Fitting a helical minibinder to pyridoxamine 5'-phosphate oxidase

A protein surface that mixes greasy side chains with charged ones sets a binder two competing tasks: it must cover the nonpolar atoms without stranding the charges away from water or a partner. The site considered here, on pyridoxamine 5'-phosphate oxidase from Selenomonadaceae, was such a surface, assembled from helix, strand and loop. All structures and binding outcomes below were predicted by computation, and none came from an assay.

Target sequence: MNYEQAAAFWTEKDKNTVKMPTDELRTAIEDFIKARNTCALAVADGDFIRCTPLTYKYRAGKFVIFSEGGLKFRALKENKHIALAIYDEYKGPGSAKSLQVTGIAAVIGADDPDYAAQLDSLDINAAHMQKLHLTLILITPTTLEYLDAALRDKSYSPRQCLKTS

Starting binder sequence: SDEDDRQMAELIVFKYFMVQDRIVEEGEEKGESEEVVRAKGRAAEEKYGKILMDFLEEVAARKAAAAQ

Folding the sequences together gives this model.
Amino acid sequence: MNYEQAAAFWTEKDKNTVKMPTDELRTAIEDFIKARNTCALAVADGDFIRCTPLTYKYRAGKFVIFSEGGLKFRALKENKHIALAIYDEYKGPGSAKSLQVTGIAAVIGADDPDYAAQLDSLDINAAHMQKLHLTLILITPTTLEYLDAALRDKSYSPRQCLKTS
Amino acid sequence: SDEDDRQMAELIVFKYFMVQDRIVEEGEEKGESEEVVRAKGRAAEEKYGKILMDFLEEVAARKAAAAQ
Repeated sequence: MNYEQAAAFWTEKDKNTVKMPTDELRTAIEDFIKARNTCALAVADGDFIRCTPLTYKYRAGKFVIFSEGGLKFRALKENKHIALAIYDEYKGPGSAKSLQVTGIAAVIGADDPDYAAQLDSLDINAAHMQKLHLTLILITPTTLEYLDAALRDKSYSPRQCLKTS
Repeated sequence: SDEDDRQMAELIVFKYFMVQDRIVEEGEEKGESEEVVRAKGRAAEEKYGKILMDFLEEVAARKAAAAQ
């Protein structure tokens, strides 16, 4: 099966999935996100790709990541489209639980005049953060793809998709 | 909250380690002596140690006030 045939198969399979009600799915995804604090962030600019394990906060429907620097900012300077993954350790098919997020990043440097205001809007103490001089990466999700093997026990498809915009 | 305080302390420590790694890495790139690298490391330790201590004292004062 080539890539195009595989993509068509996926699209057709999704039409036949048993979907959770949207409000129930949103709650499950937010519970999953809030129970964890670590993600793998993927950024890219053409062939320049970085995948970085990072900690996050989740506030007002957005992922909040503080970073010192590194090669990910080469890509983020040119391309604000990101993917990130949050996942549990895989312990077999009945244990699968993960989230794939597609979204848009805003990169706000510590010297940006909006830095303190952005942190205040997220209920994060700007005074302490400014002393650390960490760059804020603020991610607005557009698609959240949730995998939870336990959803089969409720007769739902284990793969669910929530679009936020 | 206690979780917010923990996360802040963790970020301070994380930044300190990142700065230490950067000092060593840049020292190697620039051919700096061990004495120069160690002096930069001590300065960073002093700076971030003070930031952490000031934060923990603020947390302790807040908790003491709440217990009254």

Each round altered the parent sequence, meaning the best binder up to that point, and was judged against it. The starting binder, 68 residues long, could not be placed reliably on the target.

Round 1 made the substitution L11->V in the binder's first helix, and the variant was a poorer predicted binder. Valine is shorter than leucine and less suited to a helix, but neither sequence docked convincingly, so no contact could account for the difference.

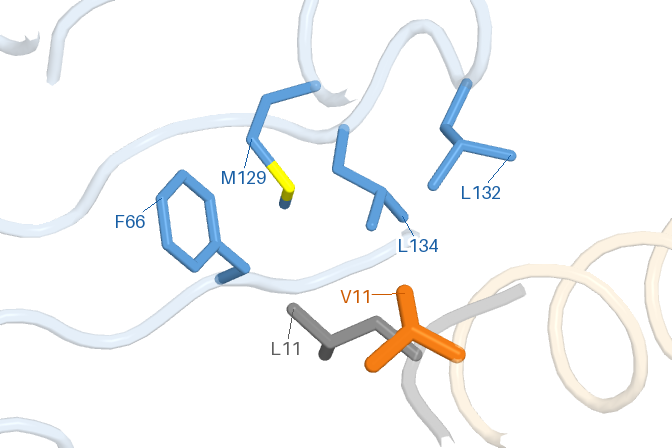
The binder's L11->V is shown near target F66, M129, L132 and L134, with the old side chain gray, the new one orange and target residues blue. Dashes in these pictures mark polar contacts in a single prediction; the text goes by what most predictions agree on, which may be fewer bonds.

In round 2, the predicted effect of I12->D was negative. It put a charge in place of a hydrocarbon side chain on the first helix, and the binder's position remained uncertain.

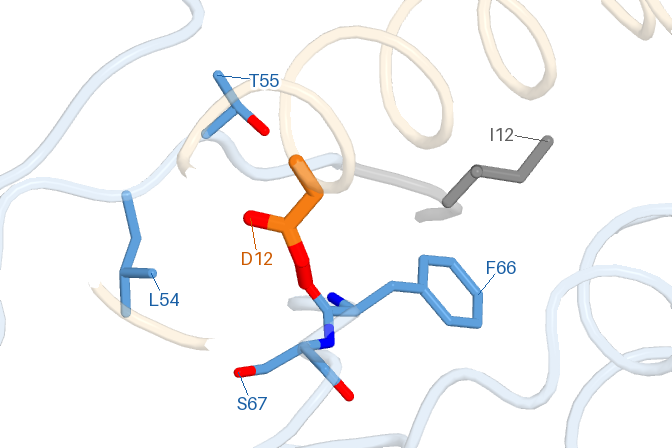
I12->D is shown near target L54, T55, F66 and S67, with the old binder laid onto the new pose.

Round 3 tried F55->L in the second helix, and predicted binding was essentially unchanged. The leucine rested against target H128, where the parent had offered no dependable contact. This brought no clear gain, and F55 stayed.

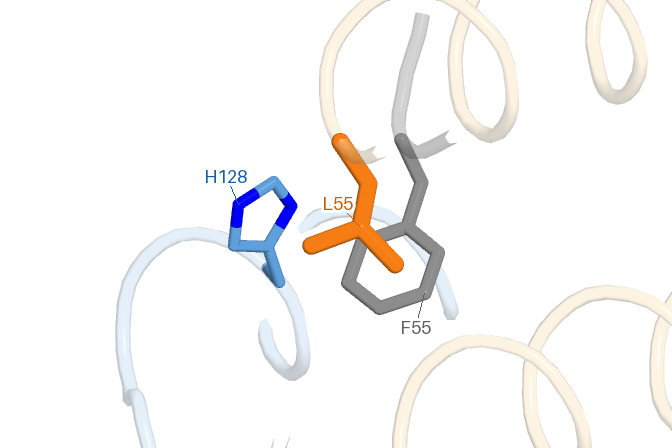
F55->L is shown beside target H128.

L11->K, in round 4, was inferior by the score. Lysine keeps a stretch of hydrocarbon but ends in a positive charge, and it left the binder without a settled position.

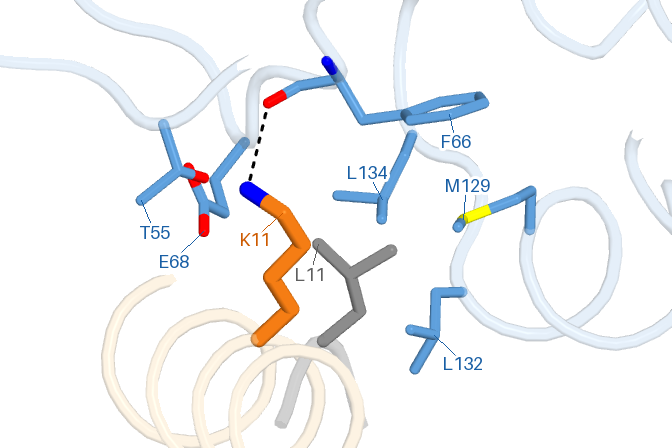
L11->K is shown near target T55, F66, E68, M129, L132 and L134.

Round 5 introduced K15->Y in the first helix, which was expected to hurt binding. A flexible cation became a neutral ring, but neither model was trustworthy enough to show why that mattered.

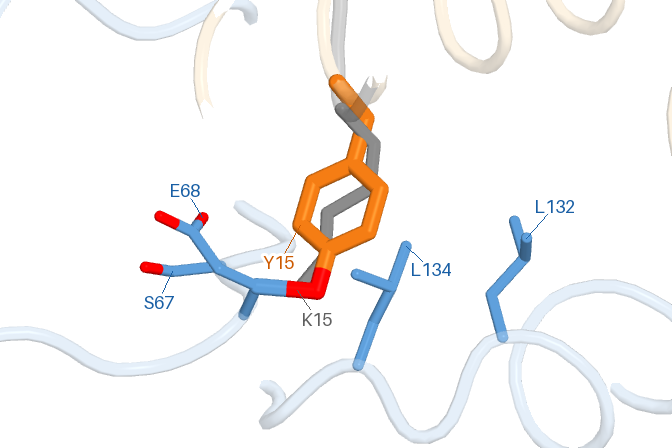
K15->Y is shown near target S67, E68, L132 and L134, with the old binder laid onto the new pose.

With L11->E in round 6, predicted binding was reduced, and docking was again unresolved. A smaller side chain and charges of both signs had now lost to leucine, suggesting that the position favored a sizeable nonpolar group.

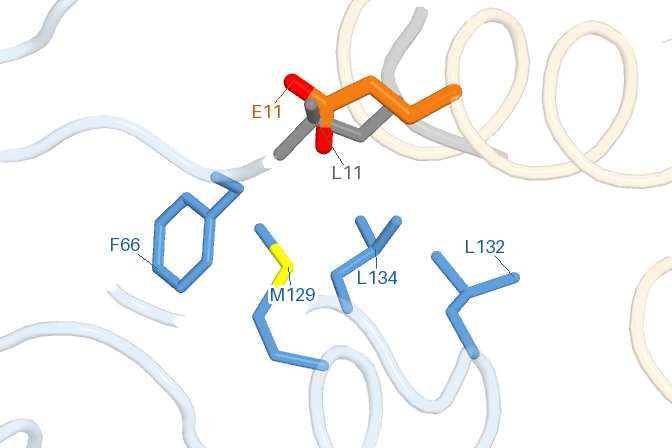
L11->E is shown near target F66, M129, L132 and L134.

Round 7 tested K15->L, giving a poorer predicted binder that also lacked a credible placement. Leucine and tyrosine both removed the positive charge, a possible common cause of their results.

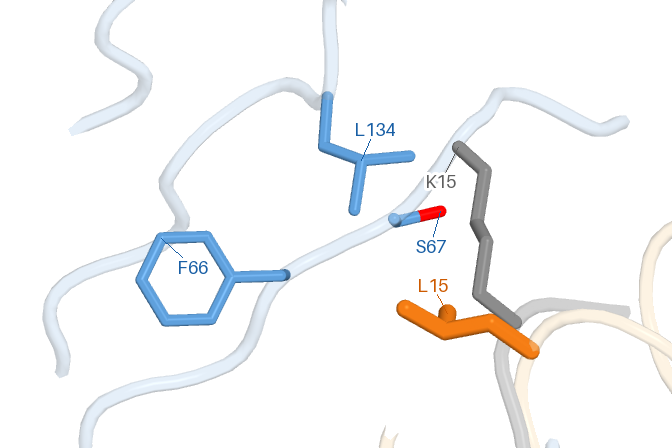
K15->L is shown near target F66, S67 and L134, with the old binder laid onto the new pose.

In round 8, I51->D in the second helix was inferior by the score. Aspartate is costly to bury and a weak helix former, although no reliable complex emerged to show whether either property was responsible.

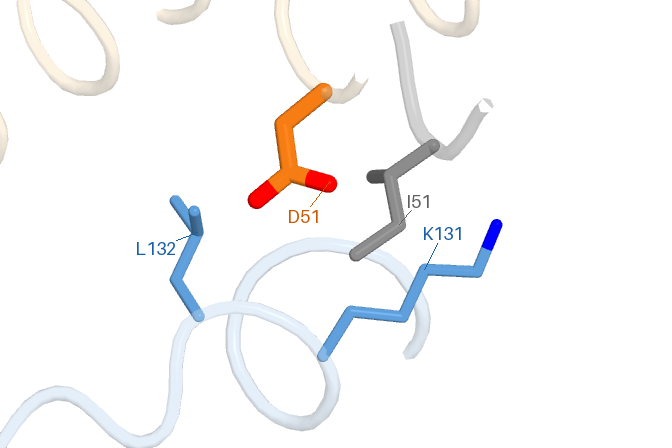
I51->D is shown near target K131 and L132.

Y48->R, also in the second helix, had a negative predicted effect in round 9. It exchanged an aromatic face for a long, charged chain, and the uncertain docking offered no explanation.

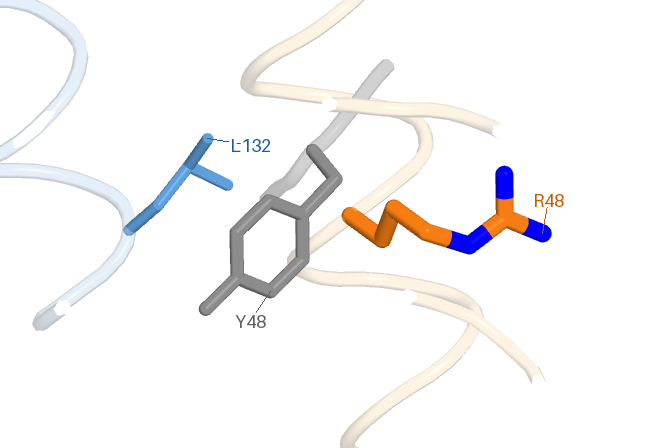
Y48->R is shown beside target L132.

Round 10 made I51->Q, and predicted binding was reduced, with the complex still poorly defined. Glutamine is neutral and comfortable in a helix, so the loss of nonpolar character was a more plausible link between the two results at this position.

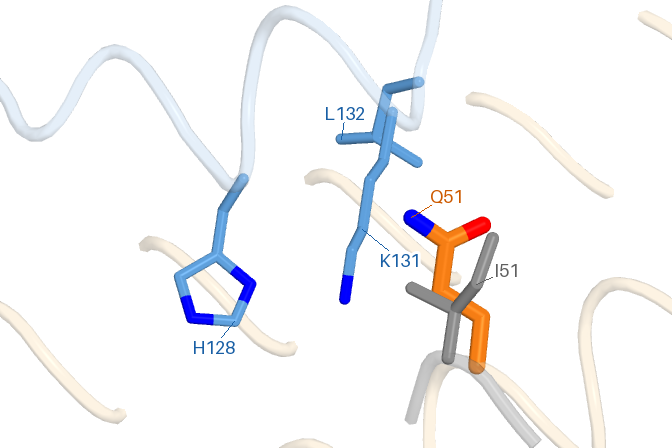
I51->Q is shown near target H128, K131 and L132.

Round 11 placed M8->Y in the first helix, and the variant was a far better predicted binder. With methionine, the binder had found no secure position. The tyrosine lay against H128, M129 and L132 on a target helix and made a hydrogen bond to the backbone of H128. A rigid ring can cover several side chains while its hydroxyl supplies a directional bond, and that combination probably anchored the complex. This variant became the parent sequence.

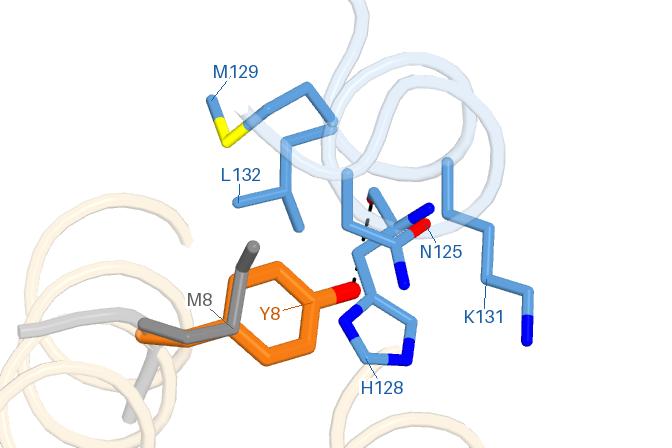
M8->Y is shown among target N125, H128, M129, K131 and L132.

In round 12, R22->K in the first helix left predicted binding about the same. The arginine had formed a salt bridge with target E68, whereas the lysine held no lasting contact. That particular bridge therefore seemed to contribute little, perhaps because binder K15 also paired with E68. The parent kept R22.

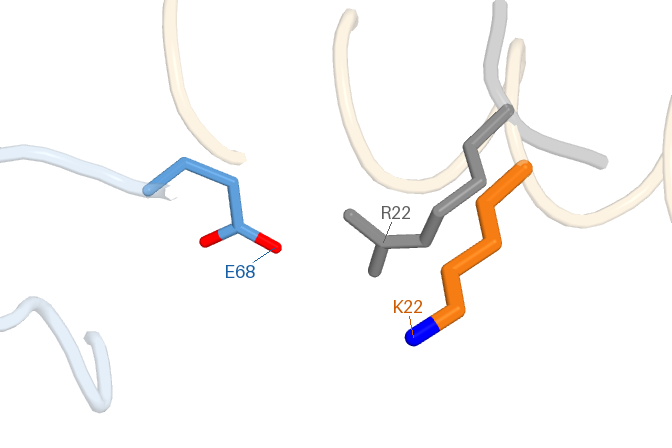
R22->K is shown beside target E68.

Round 13 combined K15->S and F55->E, and predicted binding was greatly reduced. In the parent, K15 had lain along target E68, paired with its charge and donated a hydrogen bond to the backbone of target L132, while F55 had covered target H128. Serine lacks the reach and charge of lysine, and glutamate offers no aromatic face. The variant lost its defined placement, but the cost could not be divided between the substitutions.

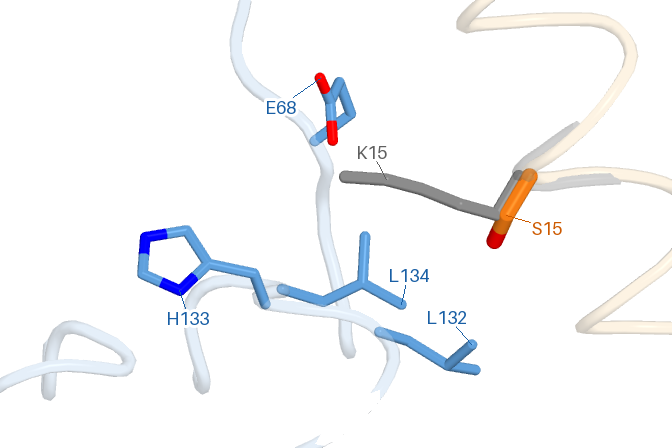
K15->S is shown near target E68, L132, H133 and L134, with the variant laid onto the earlier design's pose.

E58->N, in the second helix, was far inferior by the score in round 14. The glutamate had made a hydrogen bond to target H128, and with asparagine the whole complex became uncertain. The shorter, neutral side chain may have been unable to keep that bond, and its lower preference for helices may have added to the cost.

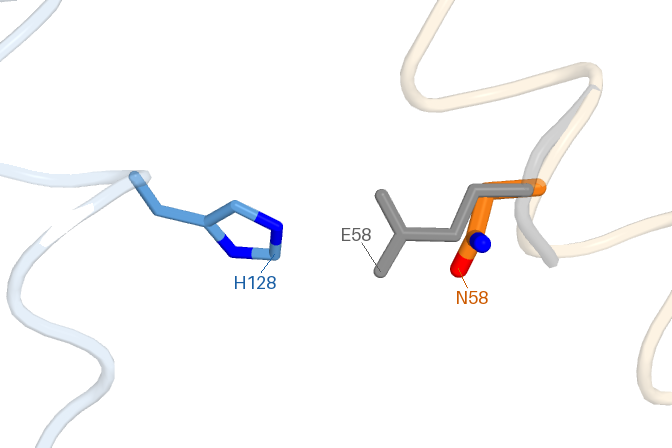
E58->N is shown beside target H128.

Round 15 paired M18->Q in the first helix with F55->N, and the predicted effect was strongly negative. Q18 still leaned on target E68, as methionine had, but N55 did not maintain the contact with target H128. The binder shifted, bringing its L11 against target H128 and its F14 against target F66 and L134. Meanwhile binder D4 lost its salt bridge with target R59, binder Q7 its hydrogen bond to target K57, and binder Y8 its bond to the target H128 backbone. The new packing apparently did not repay these losses, though neither substitution could be blamed alone.

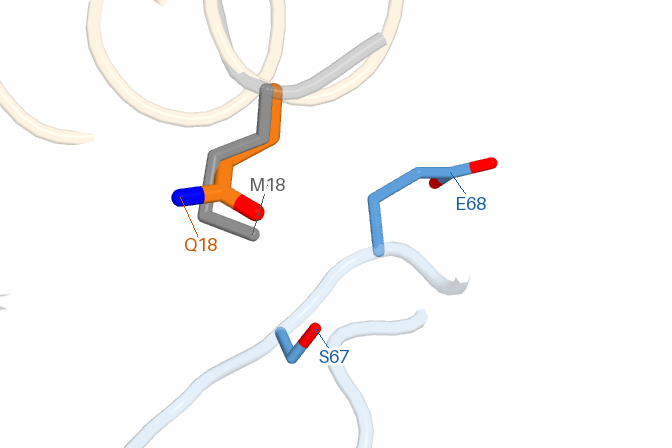
M18->Q is shown near target S67 and E68, with the old binder laid onto the new pose.

Round 16 tested F55->I alone, and it was expected to hurt binding severely. The phenylalanine's contact with target H128 gave way to a complex that could not be modelled with confidence. Being nonpolar was evidently not enough, and a flat ring probably suited the histidine better. Leucine had made little difference in round 3, but that parent had no stable placement to lose.

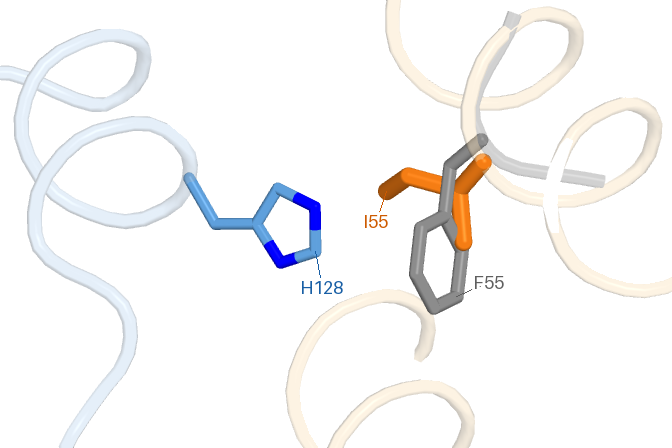
F55->I is shown beside target H128, with the variant laid onto the earlier design's pose.

Round 17 brought together Q7->W and M18->A, and predicted binding was improved. Glutamine's hydrogen bond to target K57 was replaced by tryptophan packing against target K57, F66 and I124. A broad indole can cover both nonpolar side chains and the hydrocarbon stem of a lysine, which plausibly suited this patch. The small, helix-favoring A18 still touched target E68. New packing also appeared between binder F14 and target E68, binder K15 and target L134, and binder Y48 and target L132. The gain could not be assigned to either substitution alone, and both entered the parent sequence.

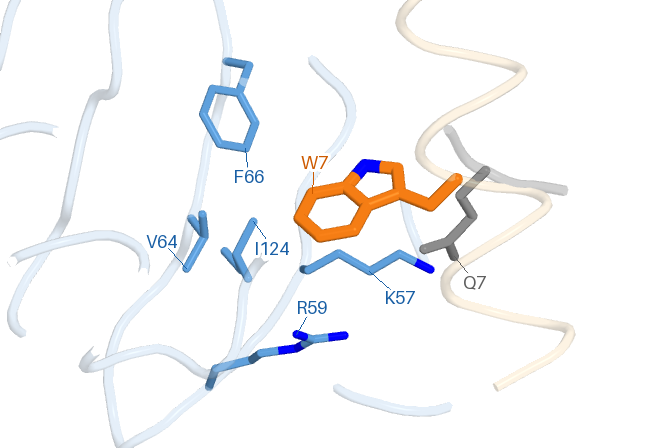
Q7->W is shown among target K57, R59, V64, F66 and I124.

In round 18, E3->I in the first helix together with F55->L gave a much poorer predicted binder. E3 had formed a salt bridge with target K57, which the uncharged isoleucine only grazed. L55 likewise only brushed target H128, where phenylalanine had packed. The result was consistent with a need for the ring in a docked binder, but the lost charge pair could also have explained it.

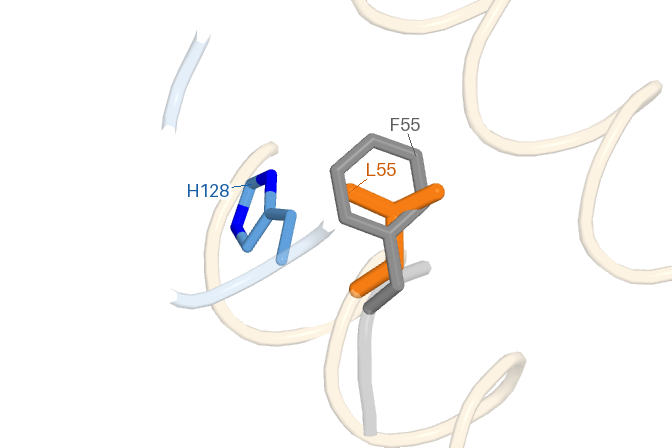
F55->L is shown beside target H128.

The best design was therefore the product of round 17, carrying Q7->W, M8->Y and M18->A. It was a far better predicted binder than the start, and its interface was modelled with confidence.

Final binder sequence: SDEDDRWYAELIVFKYFAVQDRIVEEGEEKGESEEVVRAKGRAAEEKYGKILMDFLEEVAARKAAAAQ

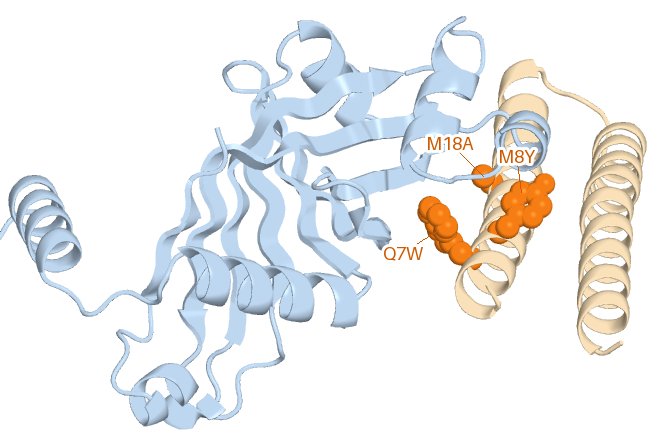
The whole final complex is shown with the target pale blue, the binder pale orange and the side chains that differ from the start as orange spheres.

The predictions favored a binder that gathered several side chains around the target helix bearing H128, M129 and L132. The clearest preferences were for tyrosine at binder position 8, supplying both packing and a backbone hydrogen bond, phenylalanine at 55 and glutamate at 58, all meeting target H128. Nonpolar bulk continued through binder L11, against target F66 and M129, and binder I12 and Y48, against target L132. Tryptophan at 7, covering target K57, F66 and I124, was favored in company with alanine at 18.

Around this packing, the models favored complementary charges. Binder K15 paired with target E68 and bonded to the backbone of target L132 and H133, while binder E3 and D4 met target K57 and R59, although the two acids were never tested singly. Binder position 22 tolerated lysine in place of arginine. The predictions argued against putting charges at binder positions 11, 12 or 48, shrinking L11, making I51 polar, removing the charge of K15, trading E58 for asparagine, or giving up the ring of F55 in a binder that had found its place.